Researcher: The target is a KTSC domain-containing protein from Pedobacter agri, with this sequence: MKKVTLLNQSFNVHDRLEQFNVNIAQSSSVSFFGSNPNTGSMFVQFKNGGTYIYSGVTPEVRKEMHTAPSIGSFISKNLVKKFPSEKLEGKGIFS

The starting nanobody, numbered sequentially rather than by an antibody scheme, is: QVQLQESGGGLVQPGGSLRLSCAASGTIISLGVFGWYRQAPGKERELVASIDYDGDIDYAESVEGRFTISRDNVKNTLYLQMNSLKPEDTAMYYCRDELEHSWGQGTQVTVSS

In silico complex, binder last:
């Protein structure tokens, strides 16, 4: 069972997200996001929705996500409609 | 299970208007990313309009200024108001839950004199 520490708080990490970095999103709609540096996959955990893993995400999109003025808008415009995903059973990142 | 049910299609003359509805269950429209797609005979399905959880809207160039996507959070229903309809708008129209990759069954829009 993997744990990460973010802002001095410990979180559990779903087994499917073991190889992903984890970032807290500054967003009204997104809680966490991250990438797997080995595969180019990204995950997104929505505040009122599920956790999704997106595959085939290009390096350019991954870089732009970290500098986007609105992470929620970036995800909806550049990730959700552009790349295949799978929904995780249960929460991805939880305390 | 996500279920999406389109309605409101029909036959209309050029320049006319229609409003499509997509009633949703098993998903919450205001918390997701939803779109209207269309498929004309012999063509690939194309995005017409989308709205996200922040209320951000995108339109295809071919419909911008004529079509309006909206939602009713109480009814959990997605809408597409189509004005100034043209024969080239003739297609089967589908709503889609972009997070769940779920499709409705479609509603036919035919624009003909």
């Amino acid at each position: 069972m993997k744990k990460v520490t973010l802002l001095n708080q410990s979180f559990n990490v779903h087994d499917r997200l073991e190889q992903f970095n984890v970032n807290i999103a500054q967003s009204s709609s997104v809680s966490f996001f991250g990438s797997n540096p080995n595969t180019g996959s990204m995950f997104v955990q929505f505040k009122n929705g599920g956790t999704y893993i997106y595959s085939g995400v290009t390096p350019e999109v991954r870089k732009e996500m970290h500098t986007a003025p609105s992470i929620g808008s970036f995800i909806s415009k550049n990730l959700v409609k552009k790349f295949p995903s799978e929904k995780l059973e249960g929460k991805g990142i939880f305390s | 299970q996500v279920q999406l049910q389109e309605s409101g299609g029909g036959l209309v003359q050029p320049g006319g208007s229609l409003r499509l509805s997509c009633a949703a269950s098993g998903t919450i429209i205001s918390l997701g990313v939803f779109g209207w797609y269309r498929q004309a005979p012999g063509k690939e399905r194309e995005l017409v309009a989308s709205i996200d959880y922040d209320g951000d809207i995108d339109y295809a160039e071919s419909v911008e200024g004529r079509f309006t996507i909206s939602r009713d959070n109480v009814k959990n229903t997605l809408y597409l108001q189509m004005n100034s309809l043209k024969p080239e708008d003739t297609a089967m129209y589908y709503c889609r839950d972009e997070l769940e990759h779920s499709w409705g069954q479609g509603t036919q829009v035919t624009v003909s004199s």

Modeller: Every structure and binding effect here is computed, not measured.

Researcher: What does E98Y do in the binder's CDR3?

Modeller: It ranks better than the starting design and becomes the incumbent, the design to build on. Both glutamate and tyrosine rest against target K81, but the ring may offer a better surface for the lysine's hydrocarbon stem. Elsewhere, binder V33 gains contact with that lysine, and binder Y53 adds a hydrogen bond to the backbone of target S76.

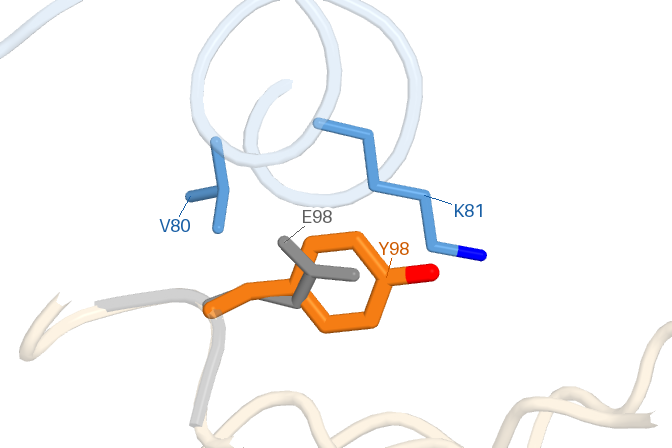
E98Y beside target V80 and K81, with the old side chain gray, the new one orange and target residues blue. Dashes in these pictures mark polar contacts in a single prediction; a bond that most other predictions lack is treated as absent in the text.

Researcher: And D54E, in CDR2?

Modeller: This substitution is expected to help, so it joins Y98 in the incumbent. Aspartate hydrogen-bonds to the backbone of target S73, whereas glutamate lies against target G72 and S73. The extra methylene probably lets it settle along the helix while keeping the negative charge.

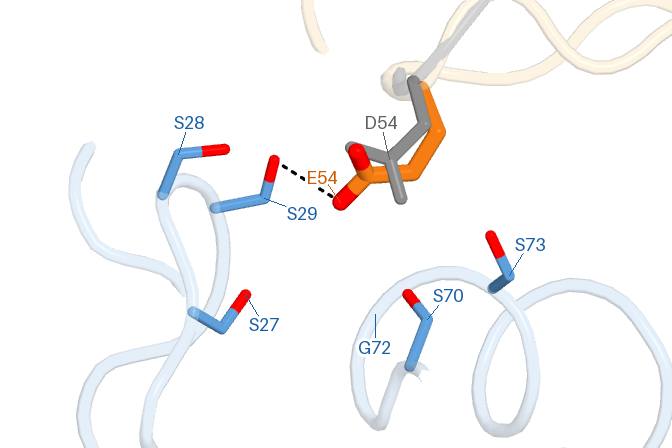
D54E near target S27, S28, S29, S70, G72 and S73.

Researcher: What about a positive charge in CDR3, with Y98K?

Modeller: That mutant ranks far lower, and Y98 stays. Tyrosine leans on target K81, but the mutant cannot be placed reliably on the target, so its contacts are unknown. Repulsion between the two lysines is a plausible cause.

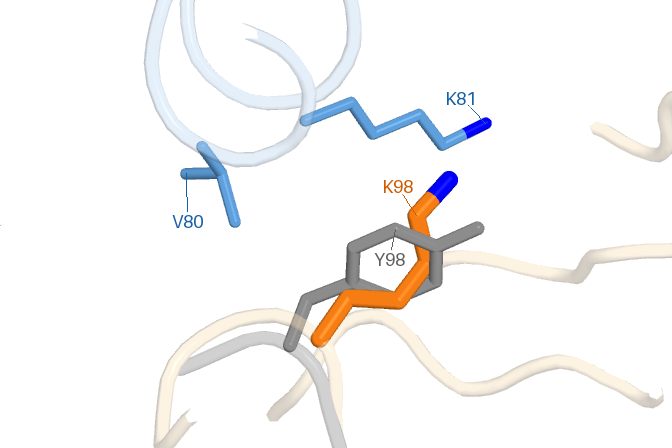
Y98K overlaid on the incumbent's pose, with target V80 and K81.

Researcher: How does Y53I fare in CDR2?

Modeller: It is predicted to be very harmful and is dropped. Binder Y53 nestles against target S29, F46, G72 and S76, hydrogen-bonding to the backbones of the last two. Isoleucine reaches only S29 and F46. Binder D52 also loses its hydrogen bond to target S76, and binder V33 its contact with target K81, suggesting that the tyrosine steadies the surrounding interface.

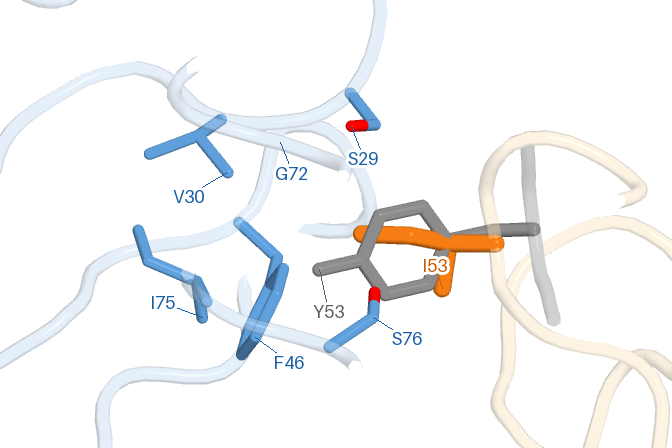
Y53I among target S29, V30, F46, G72, I75 and S76.

Researcher: What happens with D58N in the same loop?

Modeller: It ranks worse, so D58 remains. Aspartate forms a salt bridge with target K81, while asparagine, similar in size but neutral, finds no lasting contact. The lost attraction is the likely cost.

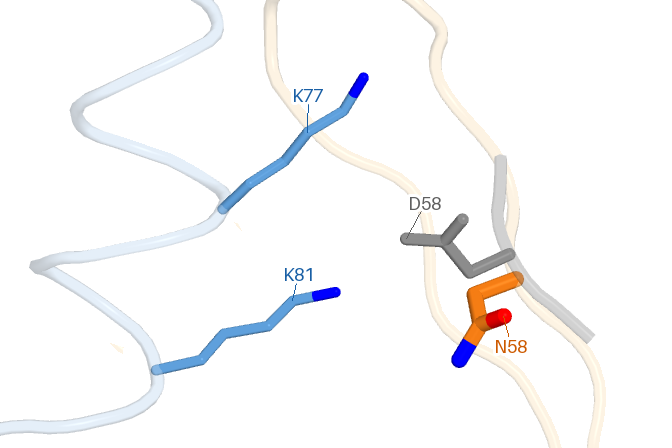
D58N beside target K77 and K81.

Researcher: And D58W?

Modeller: That is predicted to be harmless, ranking about level with the incumbent without replacing it. Tryptophan gives up the salt bridge and only grazes target K81. However, binder L99 gains contact with target Y52, and binder H101 hydrogen-bonds to the backbone of target S85. These gains may compensate, so the salt bridge looks useful but not essential.

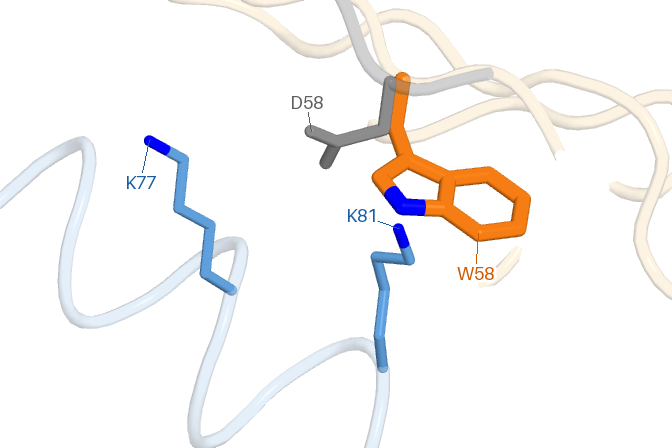
D58W beside target K77 and K81.

Researcher: In CDR3, what does E100Y do?

Modeller: It is expected to hurt badly, and E100 is retained. Glutamate hydrogen-bonds to target Y52 and forms a salt bridge with target K87, both on strands. Tyrosine merely brushes them, apparently because a bulky neutral ring cannot stand in for the carboxylate.

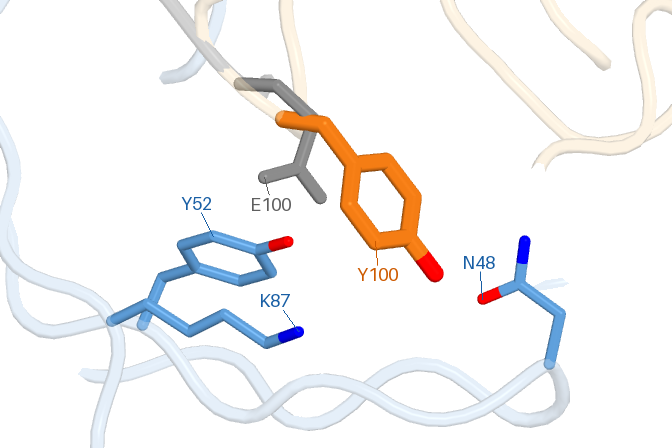
E100Y with target N48, Y52 and K87.

Researcher: Y53F removes just a hydroxyl from CDR2. How does it compare?

Modeller: It ranks lower, leaving the incumbent unchanged. Phenylalanine still fits against target S29, F46, G72 and S76, but the hydrogen bonds to the helix backbone are gone. The setback is smaller than with isoleucine, which suggests that ring and hydroxyl both contribute.

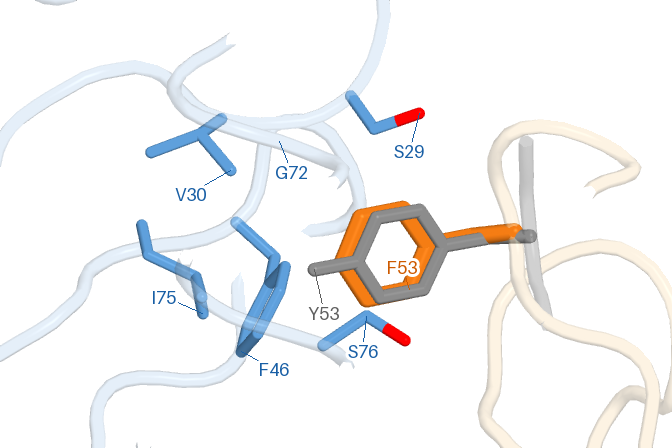
Y53F among target S29, V30, F46, G72, I75 and S76.

Researcher: What about E54V, next door?

Modeller: This substitution is predicted to be harmful and is not kept. Glutamate touches target G72 and S73, while valine touches only S73. Binder L99 picks up target Y52, and binder H101 bonds to the backbone of target S85, but that seems too little to offset the lost reach or charge.

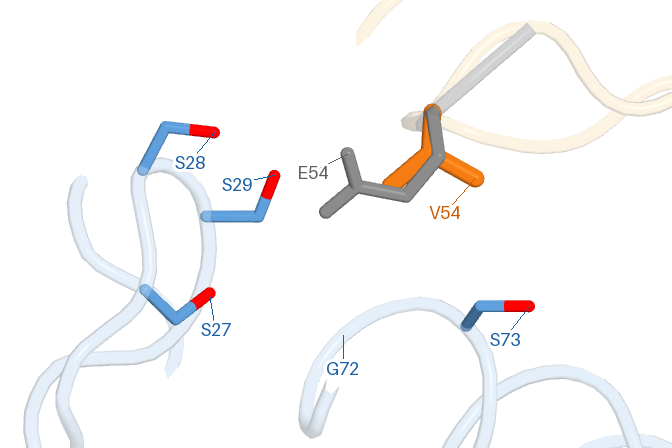
E54V near target S27, S28, S29, G72 and S73.

Researcher: How does CDR3 respond to L99Q?

Modeller: The mutant ranks about the same, and the incumbent keeps L99. Leucine sits against target F46 and V80, and glutamine against target Y52 and V80. Its methylenes may supply enough nonpolar surface for the neutral amide to be tolerated.

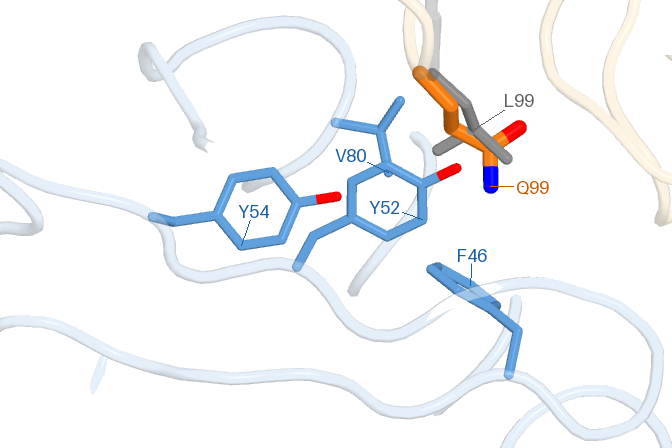
L99Q with target F46, Y52, Y54 and V80.

Researcher: And E54Y in CDR2?

Modeller: It ranks far worse and is discarded. Tyrosine keeps glutamate's contacts with target G72 and S73, reaches target S29 and hydrogen-bonds to target S27. Binder Y98 also gains target V80, and binder H101 a bond to the backbone of target S85. Against that, binder D56 loses its hydrogen bond to target S73 and its contact with target K77. Those losses and the missing charge may matter, but the contacts do not readily explain so large a drop.

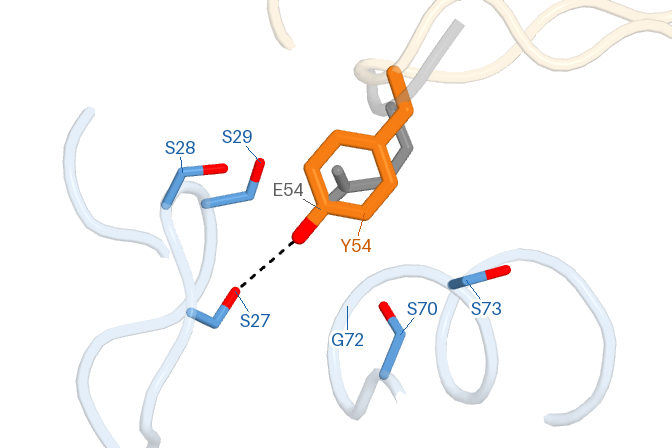
E54Y near target S27, S28, S29, S70, G72 and S73.

Researcher: What is the effect of V33W in CDR1?

Modeller: It is expected to hurt severely, so V33 stays. Valine tucks against target V80 and K81, whereas the mutant yields no trustworthy binding arrangement. There may simply be no room for tryptophan so close to the helix.

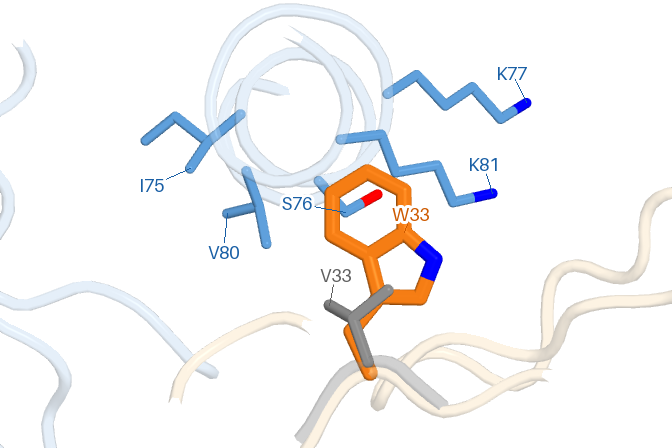
V33W overlaid on the incumbent's pose, with target I75, S76, K77, V80 and K81.

Researcher: And Y53W in CDR2?

Modeller: That ranks far lower, and tyrosine remains. Tryptophan touches the same target residues plus V30, I75 and V80. New hydrogen bonds also link the backbone of binder L31 to target S29, and binder E54 to target S70 and the S73 backbone. Yet tyrosine's bonds to the backbones of target G72 and S76 disappear. Phenylalanine loses those at less cost, so the larger ring may also strain the fit, although the contacts do not show that.

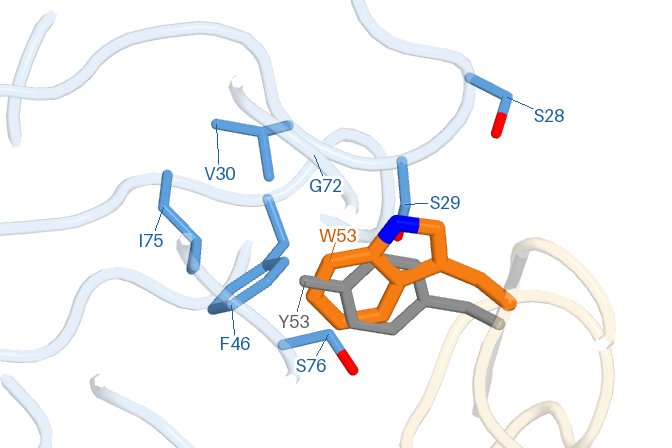
Y53W among target S28, S29, V30, F46, G72, I75 and S76.

Researcher: What does L31F do in CDR1?

Modeller: It is predicted to be helpful and is carried into the incumbent. Both side chains lie against target N48, and a flat ring may cover that loop residue's amide better. Binder L99 also gains contact with target Y52, so part of the benefit could be indirect.

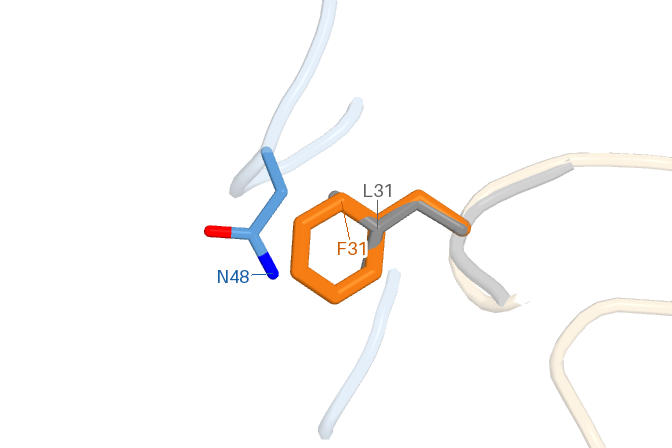
L31F beside target N48.

Researcher: How about E54L in CDR2?

Modeller: It ranks worse, so E54 stays. In this incumbent, glutamate hydrogen-bonds to target S29 as well as touching target G72 and S73. Leucine keeps the helix contacts but cannot make that bond, and binder D56 loses contact with target K77. Together with valine and tyrosine, this points to a preference for an acidic side chain.

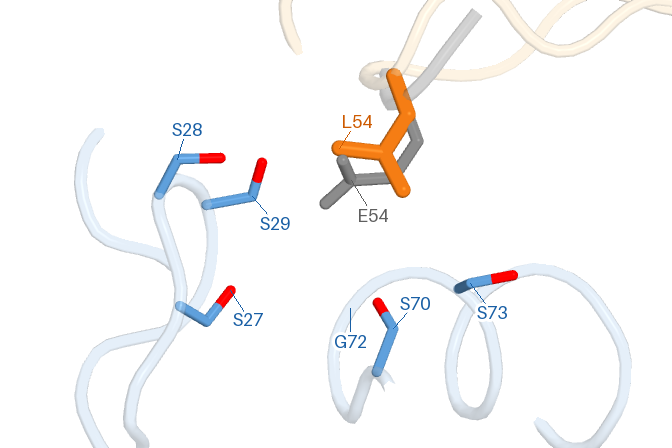
E54L near target S27, S28, S29, S70, G72 and S73.

Researcher: And L99D in CDR3?

Modeller: It is predicted to be very harmful and is not adopted. Leucine rests among target F46, Y52 and V80, while the mutant has no dependable placement. Since glutamine is tolerated, the trouble is probably a short, charged side chain in largely nonpolar surroundings, rather than polarity alone.

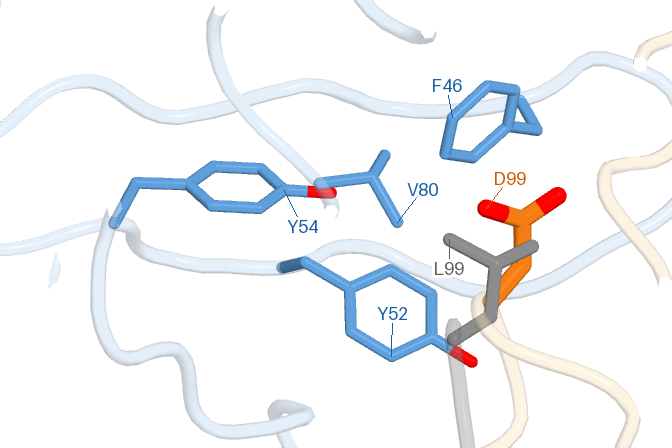
L99D with target F46, Y52, Y54 and V80.

Researcher: Which design is best overall?

Modeller: L31F/D54E/E98Y, which ranks far higher than the start and has a confidently predicted interface. Its sequence is: QVQLQESGGGLVQPGGSLRLSCAASGTIISFGVFGWYRQAPGKERELVASIDYEGDIDYAESVEGRFTISRDNVKNTLYLQMNSLKPEDTAMYYCRDYLEHSWGQGTQVTVSS

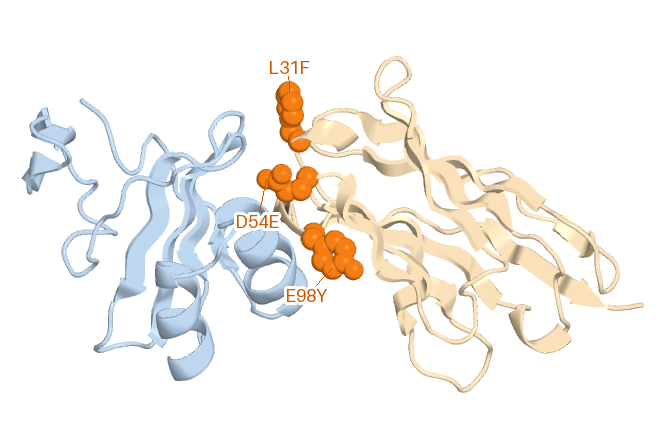
The whole complex, with the target pale blue, the binder pale orange and the L31F/D54E/E98Y side chains as orange spheres.

Researcher: What does this target want from a binder?

Modeller: In CDR2, the predictions favor tyrosine at 53, with its ring against target F46 and hydrogen bonds to the helix backbone, and glutamate at 54. Nearby, binder S50, D52 and D56 make polar contacts with target K81, S76 and S73 respectively, and D56 also pairs with target K77, though no mutant tests these positions. Binder D58 pairs with target K81 and can give way to tryptophan, while asparagine ranks lower.

In CDR1, they favor phenylalanine at 31 against target N48, and compact valine at 33 beside target V80 and K81. In CDR3, they favor tyrosine at 98 against target K81, uncharged leucine or glutamine at 99, and glutamate at 100 for target Y52 and K87. Binder H101, also untested, bonds to target S85.

They argue against lysine at binder position 98, aspartate at 99, tryptophan at 33, tyrosine at 100, hydrophobic or aromatic residues at 54, and even close aromatic substitutes at 53. Suitable size, charge and hydrogen bonding appear to matter more than touching more of the target.